# Lab notebook: a nanobody against a bacterial copper chaperone

## Target and site

The target is the copper chaperone PCu(A)C from a Dadabacteria bacterium, in a sequence that may be one domain of the protein. Chaperones of this family help deliver copper to cytochrome c oxidase.

Target sequence: MRKRLLFLLLFFLLPAPLAHGEGISVKDPWVRQNPPGTSVTAAYMVIENPGADDELLGISCACAREASIHVIEMKEDSDSMVMREVPSIAVPSGASLALSPGGTHVMLMGLSGDMDKSVVLELEFRSGARISVTAPVLSPKAARKHDHH

The site is mostly the face of several strands, with R32, V40, T41, A42, I72, M81, V82, M83 and M107. Loops border it, contributing P35, P36, G37, T38, K75, S78, D79, S80, P101 and G102, and a helix adds P140, K141 and R144. Much of this surface is greasy and rich in methionine, while D79 supplies negative charge and K75, K141 and R144 supply positive charge.

The binder is a nanobody, a single antibody domain that binds mainly through three loops, the CDRs. Its residues are numbered straight along the chain.

Starting sequence: QVQLVESVGGLVQPGDSLRLSCAASGPDFDDYVMAWFRQVPGKEREFVSHIRTDGRTKYADSVEGRFTISRDSAKRTVYLQMNTLAPEDTAAYYCAAVDSSGPADENFLFWESWGQGTLVTVSS

Modelled complex:
Amino acid sequence: MRKRLLFLLLFFLLPAPLAHGEGISVKDPWVRQNPPGTSVTAAYMVIENPGADDELLGISCACAREASIHVIEMKEDSDSMVMREVPSIAVPSGASLALSPGGTHVMLMGLSGDMDKSVVLELEFRSGARISVTAPVLSPKAARKHDHH
Amino acid sequence: QVQLVESVGGLVQPGDSLRLSCAASGPDFDDYVMAWFRQVPGKEREFVSHIRTDGRTKYADSVEGRFTISRDSAKRTVYLQMNTLAPEDTAAYYCAAVDSSGPADENFLFWESWGQGTLVTVSS
């Protein structure tokens, strides 16, 4: 009961969008253009956190029915990789967390029809920060030319 | 950027064999890992086989022992020999390529270049 009253007061007194989380920024967001006839793709970005420890809880996109965070784990032989879904990923104080092909990434599943040239991704953090970014839909080769790291 | 064109597929009977080819255009064929994927409408694109630049191969469990991938650098072509075909092998078959500096992966999202696909139908 006390917790619900606090949320109602905060929401009513602070109508500000939570998309501008304190200190956290998202750089170079992009979504892989899915091959024709597929309903799954991936989203990539760099998350920078100059503030306190935080945690990415999820990403959503109107372009997809659901989204999930995945990590890549190498098996004993170097030719085998396994994707594992995780409920969240840490974004420690001062970290620059890359979500990249062949590494940690977000799967977008249940794509409905052709994607536009760009999509809006909404990120939700444990701190309560919510960040909305516009991500171009790119082929992997076009994304490498776009990436200046 | 490599461009990939698959051969014409076909309609075959159960137990038949069929050989697919994929011609690669552009430079540096020998720098690419080559793969075959397949897709049934309404399902996700699934890994069939890949062949690395040094000739090492990998197969999905469902095709191992029946399918053979090979490559010919002089013709800039990758092949898929499909033996003992069953109705379950009916799909659109796609050729794919990725630069050899990255790991070859069964997840189709890691593959950079794709052909337009070719239909293989095995009667039921």

Structures and binding effects here were all computed, none measured; however plausible they look, they are predictions only. The starting design had no reliable modelled placement on the target, so its own contacts could not be described. It served as the first template.

## R to N at position 56, P to V at position 103

The first mutant paired a CDR2 mutation, R to N at position 56, with a CDR3 mutation, P to V at position 103. Predicted affinity held level, and the template was kept. In the mutant's model, N56 had no lasting contact with the target and V103 only grazed the target's M81. Contacts this thin would fit a neutral result, though the old ones were unknown.

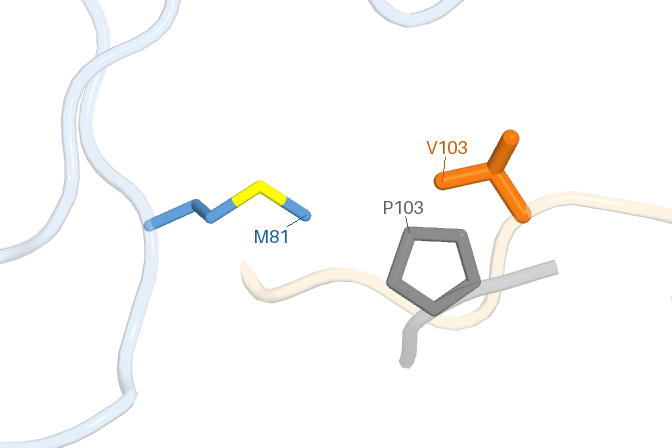
The P to V mutation at position 103, near the target's M81, with the old side chain in gray, the new one in orange and target residues in blue. The close-ups each come from a single predicted structure, whose polar contacts are dashed; some don't hold up in repeat predictions, and the text doesn't count them.

## R to Y at position 52

This mutant changed one CDR2 residue, R to Y at position 52, giving up a positive charge for an aromatic ring. The calculation neither favored nor disfavored it, so the template stayed. Y52 came close to the target's D79 but made little of it. A neutral ring cannot form a salt bridge with an acid, yet no predicted cost appeared.

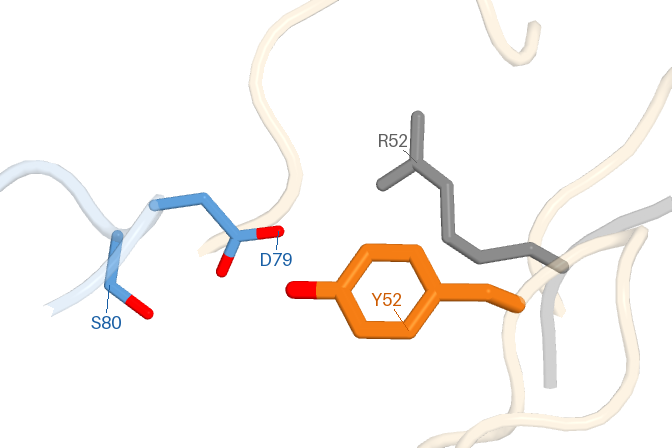
The R to Y mutation at position 52, shown with D79 and S80 of the target.

## N to V at position 107, L to T at position 109

Two CDR3 residues changed together: N to V at position 107 and L to T at position 109. The pair was predicted to diminish binding, and the template was retained. Neither the old nor the new contacts could be modelled reliably. Threonine is smaller and more polar than leucine, which may have suited a greasy surface less well, but the two mutations were not separated.

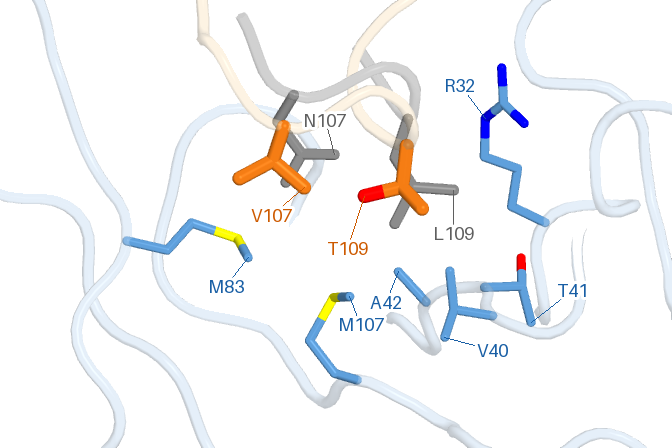
The mutations N to V at position 107 and L to T at position 109, with R32, V40, T41, A42, M83 and M107 of the target.

## R to I at position 56, K to H at position 58

Both mutations lay in CDR2: R to I at position 56 and K to H at position 58. Predicted binding was essentially unchanged, and the template carried on. With no dependable placement before or after, the contacts do not explain why the loss of an arginine and a lysine went unnoticed.

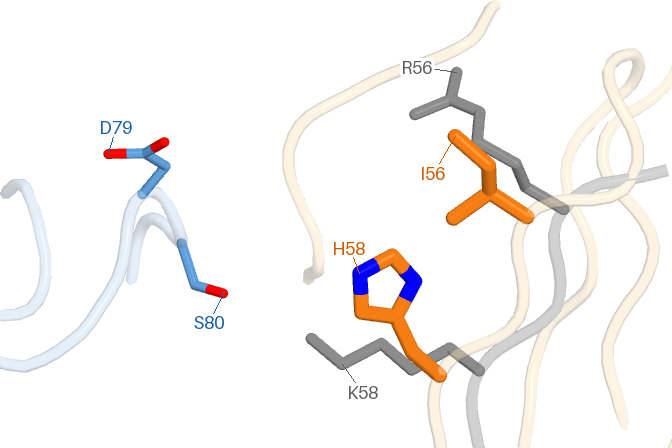
The mutations R to I at position 56 and K to H at position 58, beside D79 and S80 of the target.

## L to F at position 109

Here a single CDR3 side chain was exchanged, L to F at position 109, which put an aromatic ring where a branched aliphatic chain had been. The calculation saw no real difference, and the template remained in place. Contacts were uncertain on both sides of the comparison. Both side chains are large and greasy, which may be why the swap was tolerated.

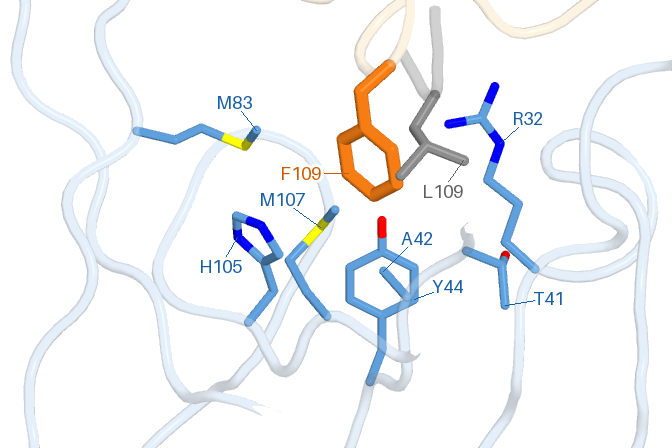
The L to F mutation at position 109, with R32, T41, A42, Y44, M83, H105 and M107 of the target.

## N to F at position 107, F to D at position 108

This mutant moved aromatic character along CDR3, with N to F at position 107 and F to D at position 108. It was disfavored by the calculation, so the template was not replaced. No trustworthy contacts were available for either version. One possible reason is that D108 put a charge where a greasy ring had been, but N107F changed at the same time and may have contributed.

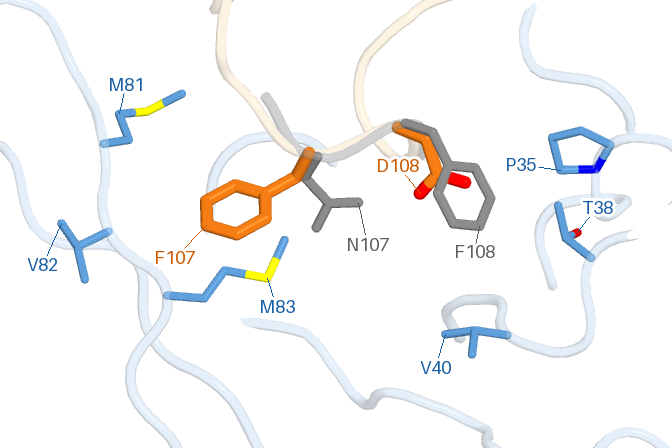
The mutations N to F at position 107 and F to D at position 108, with P35, T38, V40, M81, V82 and M83 of the target.

## L to I at position 109, F to R at position 110

Neighboring CDR3 residues changed next: L to I at position 109 and F to R at position 110. Predicted affinity fell, and the template stood. The models gave no firm contacts. Leucine and isoleucine are alike in size and greasiness, so the more drastic change was F110R, which replaced a ring with a positive charge. That makes it the likelier source of the loss, though this mutant alone cannot show it.

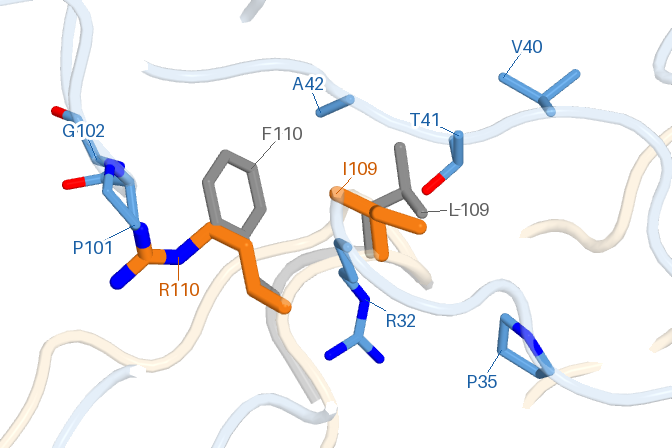
The mutations L to I at position 109 and F to R at position 110, with R32, P35, V40, T41, A42, P101 and G102 of the target.

## A to R at position 104, F to R at position 108

Two arginines entered CDR3, through A to R at position 104 and F to R at position 108. Together they were predicted to diminish binding, and the template was kept. Contacts were again unresolved. Two added positive charges probably sat poorly against a largely greasy surface, but the share owed to each is unknown.

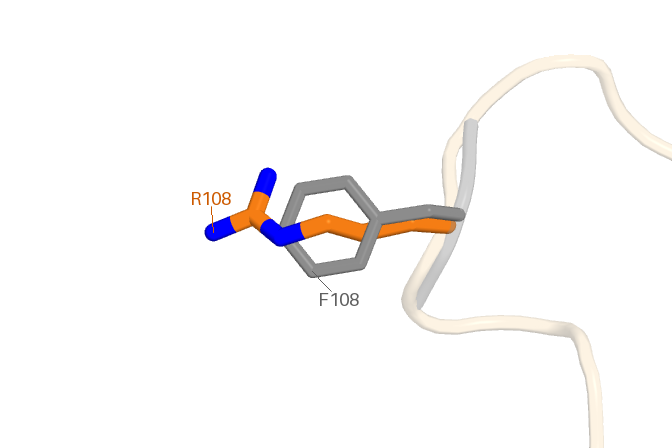
The F to R mutation at position 108, with the old binder laid onto the new pose and no target residue close enough to be drawn.

## D to E at position 105, L to I at position 109

This CDR3 mutant combined D to E at position 105, which lengthens an acid by one carbon, with L to I at position 109. Predicted affinity did not move appreciably, and the template was unchanged. In the new model E105 brushed the target's M81, while I109 nestled against V40 and M107. Both mutations preserved the character of the residue they replaced, negative at 105 and greasy at 109, which may account for the flat result.

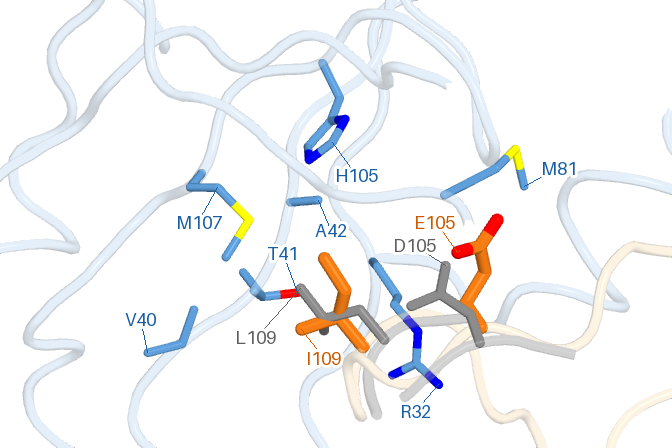
The mutations D to E at position 105 and L to I at position 109, with R32, V40, T41, A42, M81, H105 and M107 of the target.

## F to M at position 108

A lone mutation, F to M at position 108 in CDR3, traded a rigid ring for a flexible greasy chain. It left predicted binding about where it was, and the template persisted. Neither version had a reliable set of contacts. The shared greasy character of the two side chains could explain the tie.

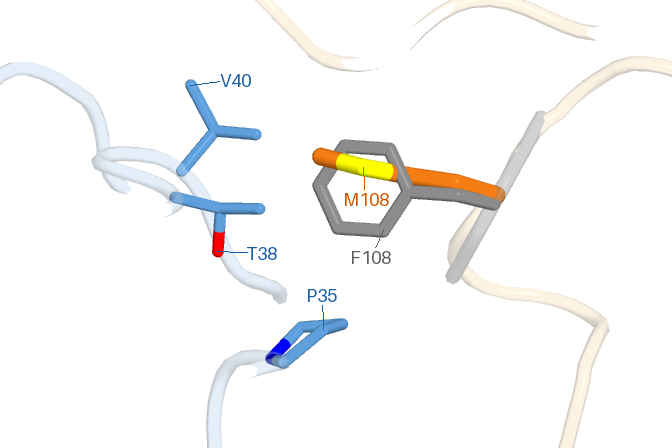
The F to M mutation at position 108, with P35, T38 and V40 of the target.

## A to V at position 104, F to L at position 108

Two CDR3 residues changed: A to V at position 104 and F to L at position 108. The pair was predicted to boost binding, and the mutant became the new template. Its model placed L108 against the target's P35, T38 and V40, while the backbone of V104 formed hydrogen bonds with the backbone of D79 and M81. A greasy leucine plausibly suits its mostly nonpolar neighbors, but the gain belongs to the pair, since neither mutation was tested alone.

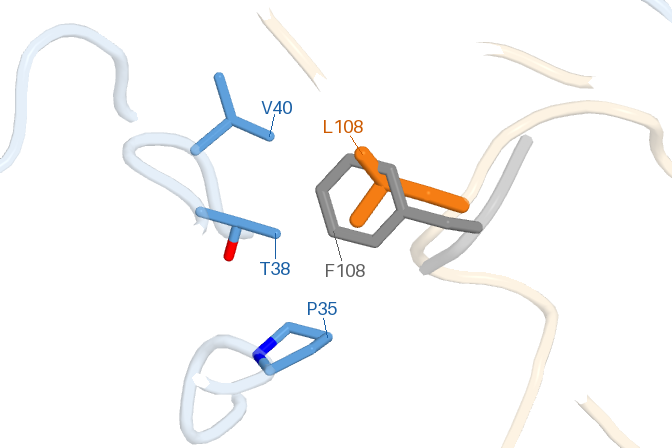
The F to L mutation at position 108, with P35, T38 and V40 of the target.

## D to G at position 105

On the V104 and L108 template, one CDR3 residue was altered: D to G at position 105, removing the whole acidic side chain. Predicted affinity rose by a large margin, and the mutant was adopted as the template. D105 had lain against the target's M81, which G105 only skimmed. Nearby, P103 gave up M74 and gained G102, L109 settled on V40, and F110 reached I72. Taking a negative charge away from a greasy methionine probably helped, and as the only mutation, D105G can be credited with the gain.

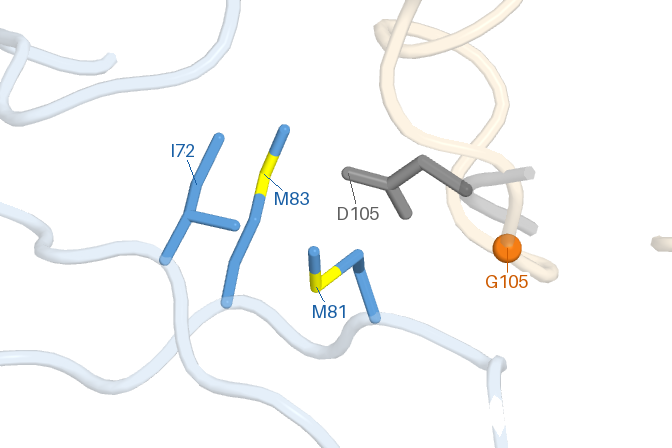
The D to G mutation at position 105, with I72, M81 and M83 of the target.

## V to A at position 104, L to F at position 108

This mutant returned two CDR3 positions to their starting residues, V to A at position 104 and L to F at position 108, while keeping G105. Predicted affinity dropped sharply, and the template was left as it was. F108 still touched P35, T38 and V40, just as L108 had, so those contacts do not explain the fall. A104, however, lost the backbone hydrogen bond V104 had made with M81, and F110 came away from V82. These losses may underlie the drop, although the two mutations remained entangled.

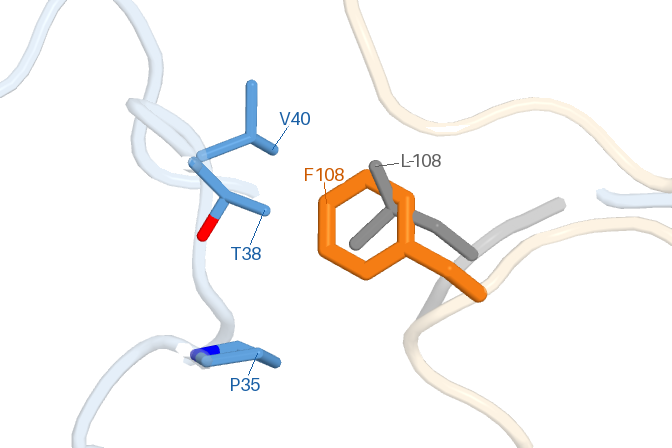
The L to F mutation at position 108, with P35, T38 and V40 of the target.

## G to M at position 102, N to H at position 107

Two more CDR3 mutations were combined: G to M at position 102 and N to H at position 107. The calculation favored the mutant, which became the template. G102 had made no lasting contact, whereas M102 covered the target's P101. N107 had rested on M83; H107 kept that contact and added V40. P103 also gained I72 and L109 gained M83, while E44 in the framework lost its hydrogen bond to S39. The extra nonpolar contact probably outweighed that loss, but credit must be shared between the mutations.

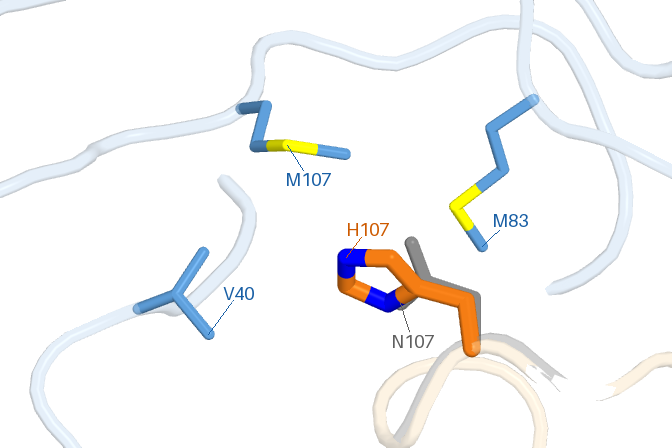
The N to H mutation at position 107, with V40, M83 and M107 of the target.

## P to G at position 103, G to E at position 105

This CDR3 mutant joined P to G at position 103 with G to E at position 105, restoring an acid to the loop. It was strongly disfavored by the calculation, and the template held. P103 had been tucked against I72, M81 and G102, but G103 merely grazed D79 and M81. E105 did gain contact with M81 and V82, and E44 bonded to S39 again. Meanwhile R52 exchanged its hydrogen bond to the backbone of D79 for one to S80, L109 left M83, and F110 left V82. Lost greasy contact and a charge beside methionine are both plausible causes, and they cannot be told apart here.

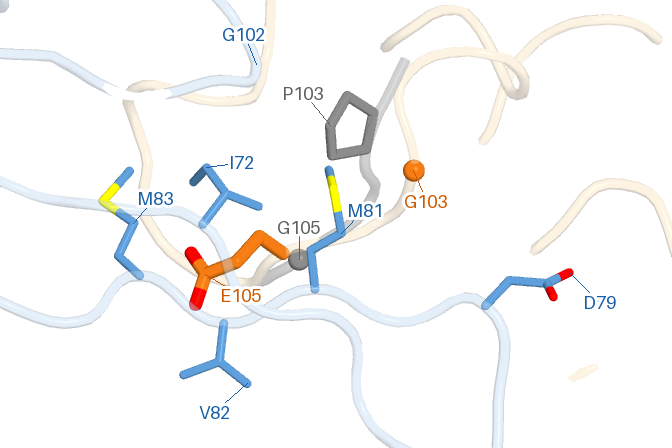
The mutations P to G at position 103 and G to E at position 105, with I72, D79, M81, V82, M83 and G102 of the target.

## M to I at position 102

The single mutation M to I at position 102 kept a greasy side chain in CDR3 but made it shorter and branched. Predicted affinity fell, and the template was retained. M102 had lain on the target's P101; I102 lost that contact and only brushed R144. P103 also let go of I72, and L109 of M83. Methionine's longer, more flexible chain may simply reach this spot better.

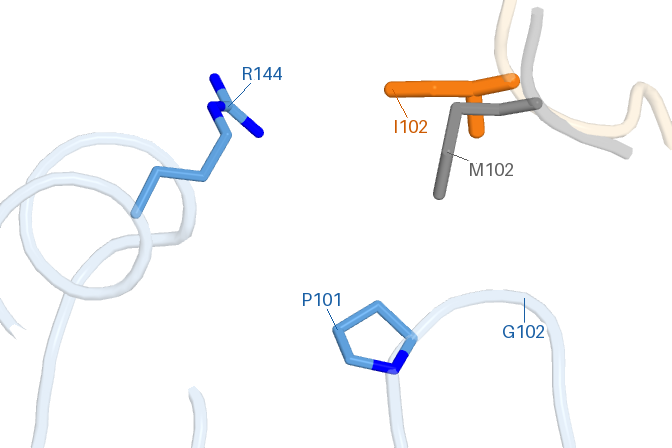
The M to I mutation at position 102, with P101, G102 and R144 of the target.

## The best design

The best design was the last template, carrying M102, V104, G105, H107 and L108. Its predicted binding was far stronger than that of the starting design, and its modelled placement was confident.

Final sequence: QVQLVESVGGLVQPGDSLRLSCAASGPDFDDYVMAWFRQVPGKEREFVSHIRTDGRTKYADSVEGRFTISRDSAKRTVYLQMNTLAPEDTAAYYCAAVDSSMPVGEHLLFWESWGQGTLVTVSS

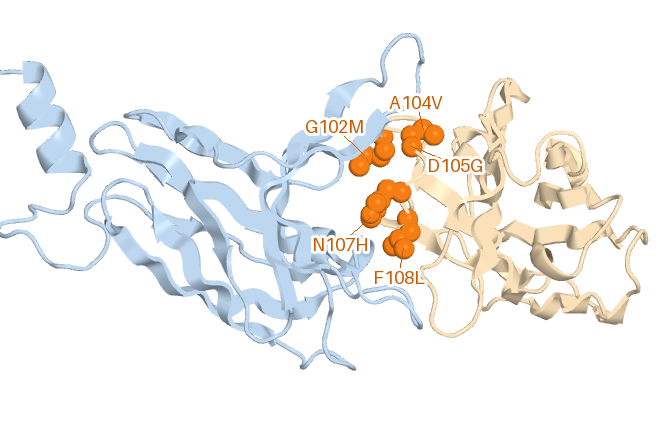
The whole final complex, with the target in pale blue, the binder in pale orange, and the side chains that differ from the start as orange spheres.

## What this target wants from a binder

The predictions favor a CDR3 that lays mostly greasy side chains across the strands. In the final model, L108 covered P35, T38 and V40; L109 met V40, T41, M83 and M107; and F110 met I72, M81, V82 and M83. Position 109 tolerated F in the starting design, and I when paired with D105E, while the mutant containing T did worse. At 108, M matched F, and mutants containing D or R there lost ground. Leucine belonged to the favored pair with V104, but its own share is unproven. Arginine at 110 is also best avoided, with the caution that it was tested only alongside L109I.

Position 105 gives the clearest lesson: glycine was far better than aspartate when tested alone, and the mutant that brought back an acid did much worse, though P103 changed with it. At 102, methionine beat isoleucine directly. P103 and H107 look useful through their greasy contacts, but neither was isolated. V104 matters in the model through its backbone bond to M81, a bond that the side chain can influence only indirectly.

Around this core, polar and charged residues matched the rim. R52 and R56 formed salt bridges with D79, and E112 formed one with R144. Q39 and R45 bonded to the backbone of G37 and P36, and the backbones of L109 and W111 bonded to R32. Replacing R52 or R56 cost nothing in the starting design, so their value in the final one remains untested. K58 bonded to S80 but sat near the like charge of K75, a compromise worth examining. Overall, the predictions favor greasy contact at the center, charges kept to partners at the edge, and no acid at position 105.